Researcher: The site on this multidrug transporter from Eubacteriales combines helices bearing aromatic and aliphatic side chains with a largely polar N-terminal loop. A binder has to cover the greasy surface while giving polar groups partners in place of water. Ours is a nanobody, and both chains are numbered sequentially, without an antibody scheme.

The target, possibly one domain of the protein, is: MNGQRFTKKDWTLFRNKISGWQEAYMDGLNKEYIELLSEDGNPSDKFWRLEKRIKEDRKKTGVQIRMSRSNLIYNIISLVNEGAIRFDDLEEFSDELKETVSAFVKK

The starting nanobody is: QVQLVESGGGLVQAGGSLRLSCAASGFTISDYLVGWYRQAPGKQRELVAAIFPGGSTVIADFVKGRFTISRGNAKNTVYLQMNSLSVEDTAVYYCATLIFSEEPETYKFYWGQGTQVTVSS

Predicted starting complex, target first:
């Protein structure tokens, strides 16, 4: 497989979409945290489970991102595999980008 | 130059285990996305597992719970631990990385030569 190119349009499109994707992802995480806190059980157990979840989730690309052209494909791959976006959310991106991303997405 | 060399393949009985190694030279493996792929005869190459620079991992559903990917930064090597092997796991296993190049701005795949894993009944 030769080098994969991406278009300048792919970068622009990513810049325009990423904040919305992260907000939607974190909205989903917040709902999960509410559900966790609403479970039956000791308040202290839930408190420490929440702290652990937030500590883990803050490492995810849907929560924190290094924004650069050189990280474009890695960021998209991470977002898909983390479930922050679906592969179908890449419909507007170039075929070259989608092909590259698909090679690192679990099936 | 960038090179990936797989090792650890071989013949193993069903239910057995193997550990594959992907040794990297010419780059620091912990800075890059590295994946393990497999290709059985007559089939398309498929992703088995991948590890990101930050240490998070992806495991394909068809090997989840059986295979684990890890990284040894001191040895510049990525590992695939394969447990509970079955005949369906017979394939050539490849490691690959995806490296950004600035001129031209591209992502280029680098592949190892592959290592054969054969699971007998």
């Amino acid at each position: 497989m030769n080098g994969q190119r991406f278009t300048k349009k792919d970068w622009t499109l990513f810049r325009n979409k990423i904040s919305g994707w992260q907000e939607a992802y974190m909205d989903g995480l917040n709902k999960e945290y509410i559900e966790l806190l609403s479970e039956d059980g000791n308040p202290s157990d839930k408190f420490w489970r929440l702290e652990k979840r937030i500590k883990e989730d803050r490492k995810k690309t849907g929560v924190q991102i290094r924004m650069s052209r050189s990280n474009l494909i890695y960021n998209i791959i991470s977002l898909v595999n983390e479930g922050a976006i679906r592969f179908d959310d890449l419909e507007e991106f170039s075929d070259e980008l989608k092909e590259t991303v698909s090679a690192f997405v679990k099936k | 130059q960038v090179q990936l060399v797989e090792s650890g393949g071989g013949l193993v009985q069903a239910g057995g285990s193997l550990r594959l190694s992907c040794a990297a030279s010419g780059f620091t493996i912990s800075d890059y996305l590295v994946g393990w792929y497999r290709q059985a005869p007559g089939k398309q190459r498929e992703l088995v597992a991948a590890i990101f620079p930050g240490g998070s991992t992806v495991i394909a559903d068809f090997v989840k719970g059986r295979f684990t990917i890890s990284r040894g930064n001191a040895k510049n090597t990525v590992y695939l631990q394969m447990n509970s092997l079955s005949v369906e796991d017979t394939a050539v296993y490849y490691c690959a990385t995806l490296i950004f190049s600035e001129e031209p701005e591209t992502y280029k795949f680098y592949w190892g030569q592959g290592t054969q894993v054969t699971v007998s009944s």

Modeller: All the structures and binding outcomes here are computational estimates, with no measurement behind them. At the start, the nanobody's L33 and L98 lie against target Y74 and F104, while CDR3 runs along the target's N-terminal loop. Each variant is compared with the reference, meaning the best design so far.

Researcher: What does F109V, in CDR3, do?

Modeller: Predicted binding is essentially unchanged, so the start remains the reference. Phenylalanine touches target M1, A103 and F104, whereas valine reaches only F104. The binder's framework L47 also shifts from target F104 to K106. The ring's extra reach appears to bring little net benefit.

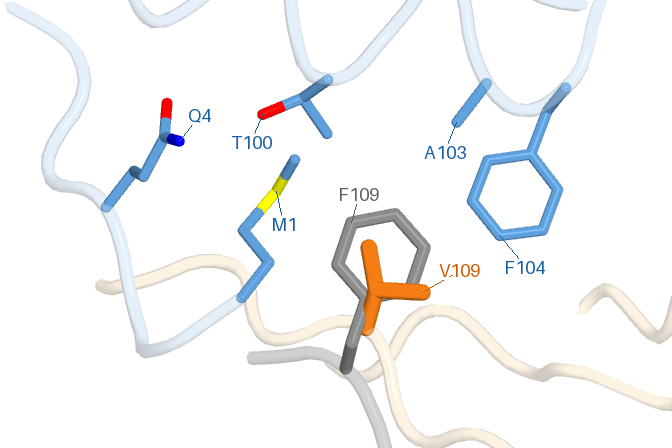
F109V is shown with the old side chain in gray, the new one in orange, and target M1, Q4, T100, A103 and F104 in blue. Only one of the repeated predictions is pictured each time, with dashes for its possible hydrogen bonds; a bond that most other predictions lack is treated as absent in the text.

Researcher: And the same exchange earlier in CDR3, F100V?

Modeller: Predicted affinity increases, and this variant becomes the reference. Valine keeps the contacts with target F6 and S70 and adds Y74. Nearby, binder L98 reaches target I73 and binder E102 hydrogen-bonds to target S70, although framework Y37 loses its packing against target F104. A compact hydrophobic side chain may let the loop settle closer to the helix.

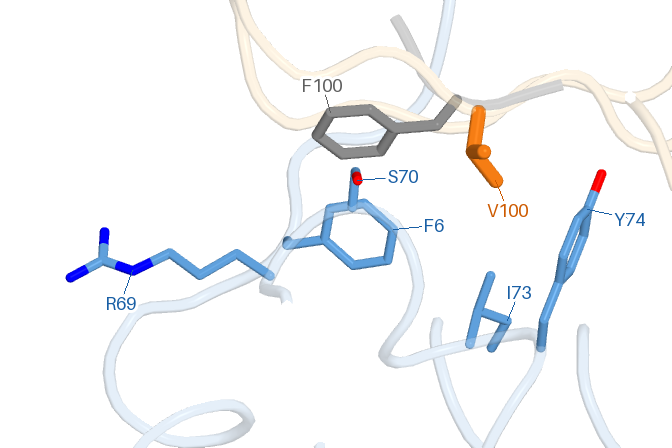
F100V is shown with target F6, R69, S70, I73 and Y74.

Researcher: What about I59Y in CDR2 together with E105D in CDR3?

Modeller: The predicted effect is negative, and neither is kept. Binder position 59 only grazes target K106 with either side chain. At 105, aspartate preserves the backbone hydrogen bond and packing with target F6 and the salt bridge to target R69, but no longer rests against R69. The shorter acid might fit less well, yet the loss cannot be assigned to either replacement alone.

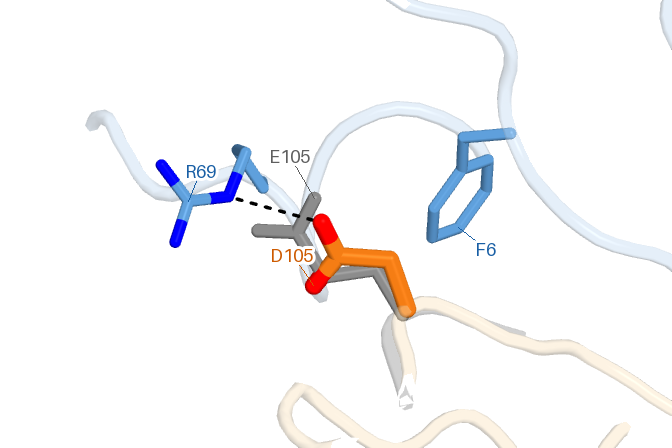
E105D is shown with target F6 and R69.

Researcher: How does S101D, also in CDR3, fare?

Modeller: It is predicted to be tolerated, with no gain, so the reference stands. Serine has only glancing contact with target F6 and S70, and aspartate with F6 alone. The added charge probably sits too far out to matter.

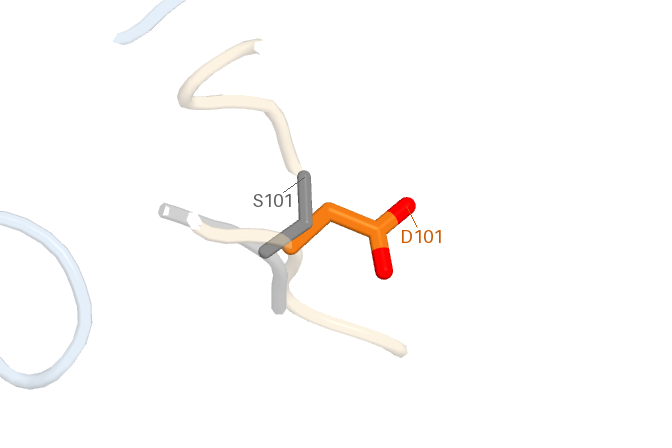
S101D is shown, with no target residue close enough to be drawn.

Researcher: What happens with V58Q in CDR2?

Modeller: Computed binding goes down sharply, and valine stays. It lies against target N81 and K106. The glutamine variant cannot be placed reliably, so its contacts are unknown. A longer, polar side chain may disrupt a snug fit, but that explanation is tentative.

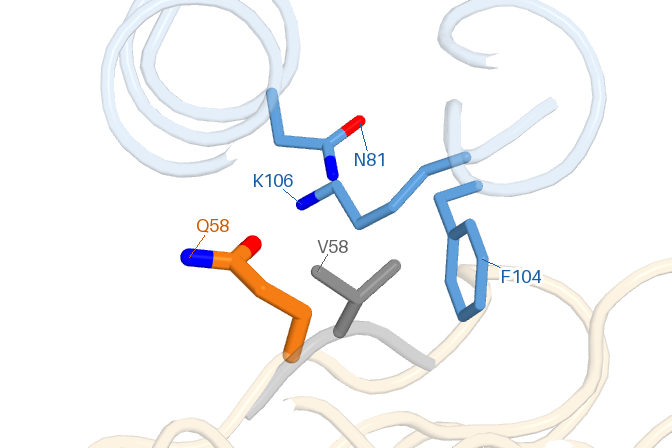
V58Q is shown with target N81, F104 and K106.

Researcher: Suppose V34T in CDR1 is paired with P104T in CDR3.

Modeller: Predicted binding is improved, and both enter the reference. Binder V34 has no consistent target contact, and threonine there just brushes target F104. Binder P104 scarcely meets target R5, while threonine makes a backbone hydrogen bond with it. Meanwhile, binder E105 stops packing against target R69. Removing proline's ring could free the backbone to form that bond, but the two replacements' contributions are not separated.

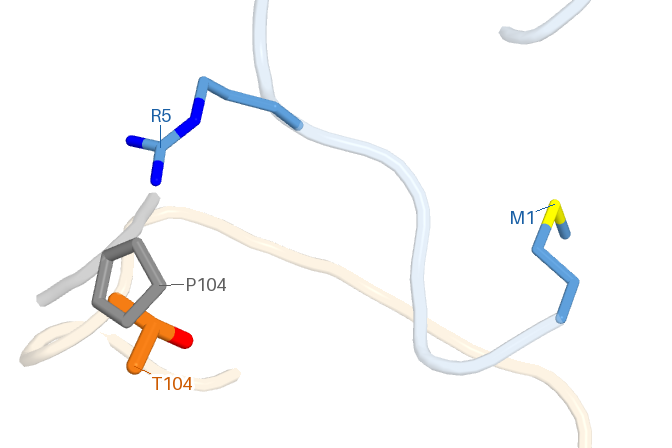
P104T is shown with target M1 and R5.

Researcher: What does F109V do on this reference?

Modeller: Here it is predicted to be advantageous, and it is carried forward. Phenylalanine now touches target T100, A103 and F104, and valine again keeps only F104. Binder Y107 gains contact with target I73, while binder K108 loses target N2. Since the same replacement is neutral in the starting design, its value seems to depend on the surrounding residues, perhaps through how CDR3 is seated.

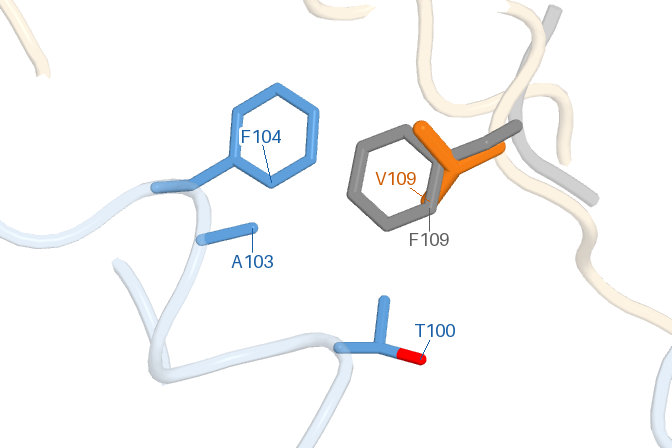
F109V is shown with target T100, A103 and F104.

Researcher: And T106D, where CDR3 follows the target's N-terminal loop?

Modeller: Predicted affinity holds about level, so threonine remains. It contacts target G3, Q4 and R5, whereas aspartate contacts M1 and R5. Binder I99 picks up target M1, and binder V100 loses target S70. No salt bridge to R5 appears despite the negative charge, and the result looks like an even trade.

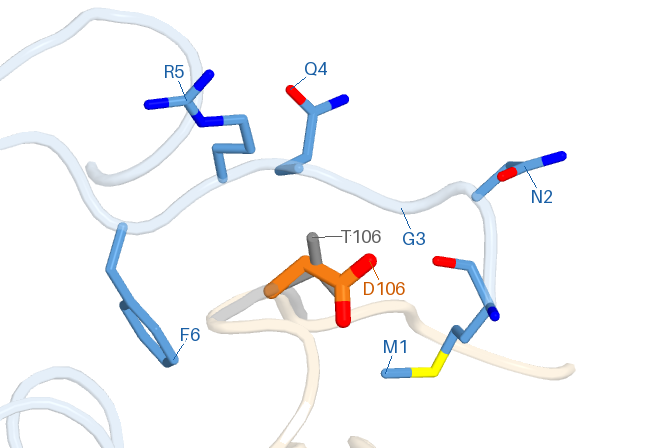
T106D is shown with the target stretch from M1 to F6.

Researcher: Next door, Y107F removes a hydroxyl. What follows?

Modeller: Computed binding hardly moves, and the reference keeps tyrosine. Both residues pair their backbone with that of target Q4 and lie against target Q4, F6, I73 and T100. Phenylalanine gives up the hydrogen bond to the backbone of target L97 and adds contact with E96. That suggests the hydroxyl is dispensable while the ring and backbone pairing remain.

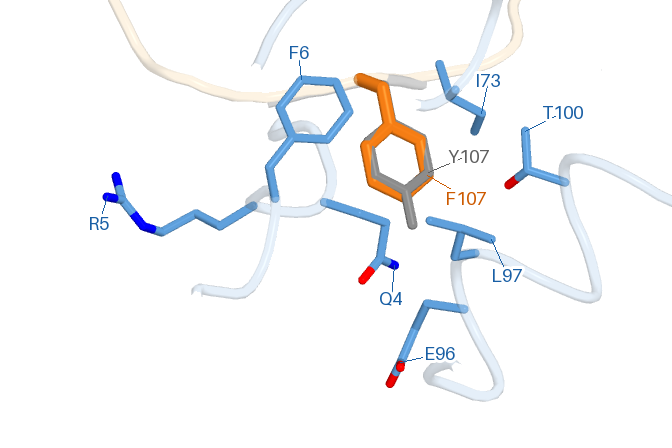
Y107F is shown among target Q4, F6, I73, E96, L97 and T100.

Researcher: What about a larger ring there, Y107W?

Modeller: This too is predicted to be tolerated, without displacing the reference. Tryptophan retains the backbone pairing and packing, extends to target E96 and L97, and hydrogen-bonds to target T100 instead of the L97 backbone. The site apparently accepts various aromatic rings, and extra contact does not guarantee stronger predicted binding.

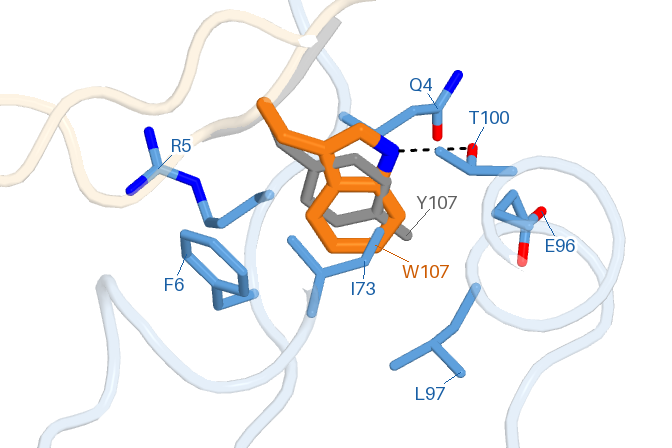
Y107W is shown among target Q4, F6, I73, E96, L97 and T100.

Researcher: How does L33Y in CDR1 compare?

Modeller: It is predicted to be severely damaging, so leucine is retained. Both residues make a backbone hydrogen bond to target Y74 and sit against Y74, I77 and F104. Tyrosine even adds a hydrogen bond to the backbone of target F104, though binder Y107 loses target I73. These contacts do not explain so large a drop. Crowding by the ring, or the cost of burying its hydroxyl, is a possible cause.

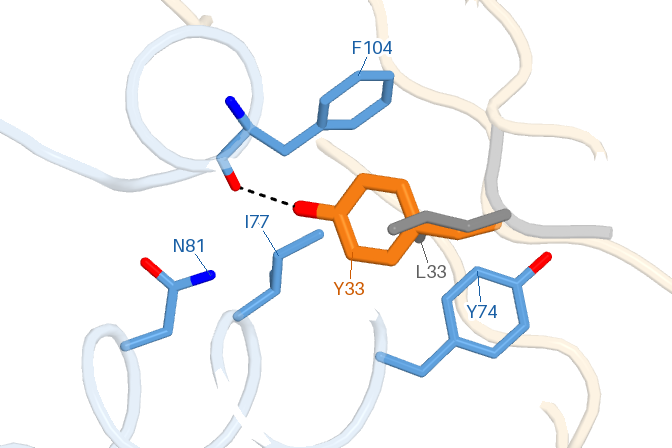
L33Y is shown with target Y74, I77, N81 and F104.

Researcher: Consider Y32F in CDR1 with T97M in CDR3.

Modeller: Predicted binding is reduced, and the pair is set aside. Before and after, binder position 32 only skims target Y74 and position 97 only skims target F104. Binder I99 gains contact with target M1. Nothing there accounts for the decline, and either replacement could be responsible.

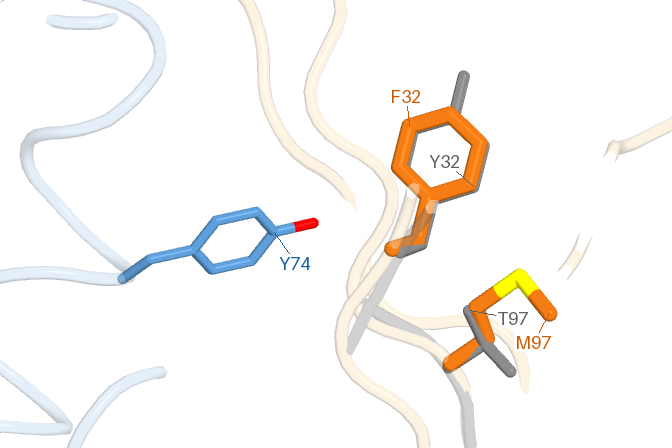
The Y32F, T97M variant is shown with target Y74.

Researcher: What comes of L98M and V100P together in CDR3?

Modeller: Predicted affinity decreases greatly, leaving the reference as it is. Methionine reproduces leucine's contacts with target I73, Y74, T100 and F104, including the backbone hydrogen bond to Y74. Proline keeps target Y74 but loses valine's contacts with F6 and S70. Binder E105 gains packing against target F6, and binder Y107 loses target I73. Proline may distort the loop, but methionine's greater flexibility could also carry a cost, and neither is examined alone.

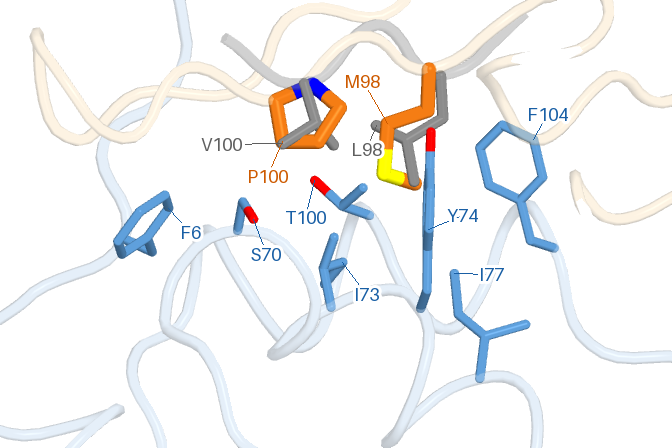
L98M and V100P are shown with target F6, S70, I73, Y74, I77, T100 and F104.

Researcher: Does K108R in CDR3 change anything?

Modeller: The predicted effect is neutral, and lysine stays. Both side chains touch target G3, and arginine adds a hydrogen bond to the backbone of target M1. A bond to a chain end, which is probably mobile and well hydrated, may be worth little.

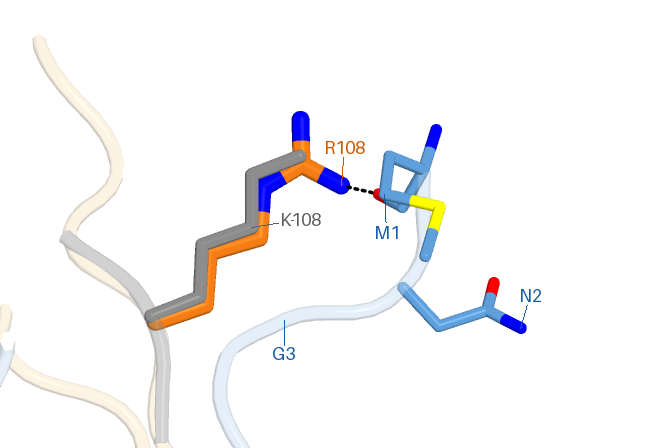
K108R is shown with target M1, N2 and G3.

Researcher: And E105Y, exchanging a CDR3 acid for an aromatic residue?

Modeller: Predicted binding is about unchanged, so glutamate is kept. In this reference it pairs its backbone with that of target F6 but no longer has the salt bridge to target R69. Tyrosine preserves the pairing and leans against R69. At this stage the position seems to work mainly through its backbone.

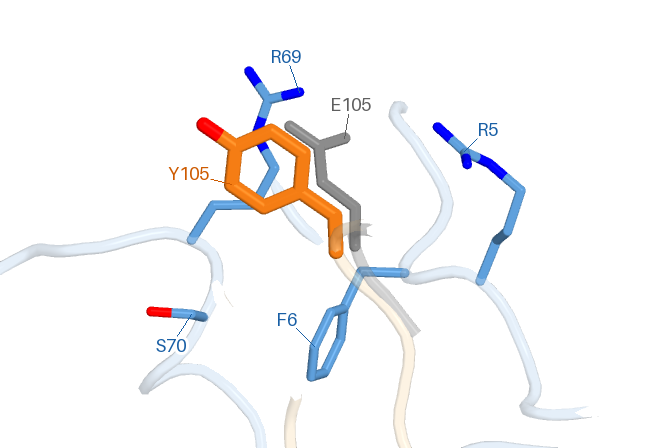
E105Y is shown with target R5, F6, R69 and S70.

Researcher: What does E102Q do in the same loop?

Modeller: Computed binding stays much the same, and so the reference is unaltered. Glutamate and glutamine each touch target S70 and hydrogen-bond to it. An amide can partner a serine much as a carboxylate can, so the charge appears unnecessary.

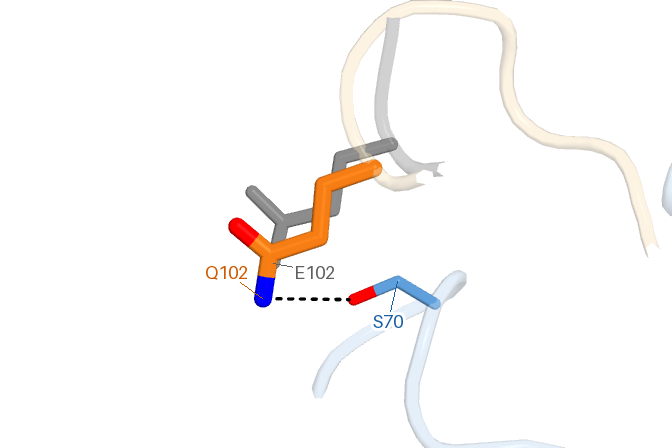
E102Q is shown with target S70.

Researcher: Which design ranks highest overall?

Modeller: The one carrying V34T, F100V, P104T and F109V. Its predicted binding is greatly improved over the start, and its interface is modelled with confidence.

Its sequence is: QVQLVESGGGLVQAGGSLRLSCAASGFTISDYLTGWYRQAPGKQRELVAAIFPGGSTVIADFVKGRFTISRGNAKNTVYLQMNSLSVEDTAVYYCATLIVSEETETYKVYWGQGTQVTVSS

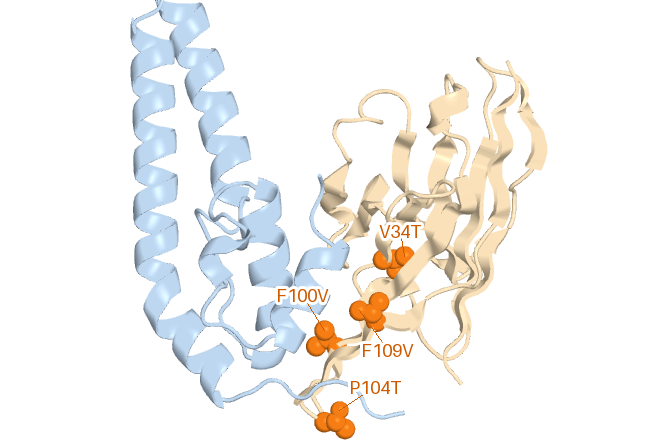
The whole final complex is shown with the target in pale blue, the binder in pale orange, and side chains that differ from the start as orange spheres.

Researcher: What does this target want from a binder, then?

Modeller: The predictions favor a closely fitted hydrophobic cover over target Y74 and F104. Binder L33 and L98 touch both, supported by F52 and P53 at Y74 and by framework Y37 and L47 at F104. Compact valine is favored at binder positions 58 and 100, and at 109 once the other retained replacements are present.

Along the target's N-terminal loop, the favored design makes backbone hydrogen bonds from binder positions 104, 105 and 107. Position 107 accepts tyrosine, phenylalanine or tryptophan, and 102 can offer target S70 an acid or an amide. Added negative charge at binder 101 or 106 brings no predicted gain.

The predictions argue most clearly against tyrosine at binder position 33 and glutamine at 58. They also strongly disfavor L98M with V100P and, less severely, I59Y with E105D and Y32F with T97M, though those warnings apply only to the pairs.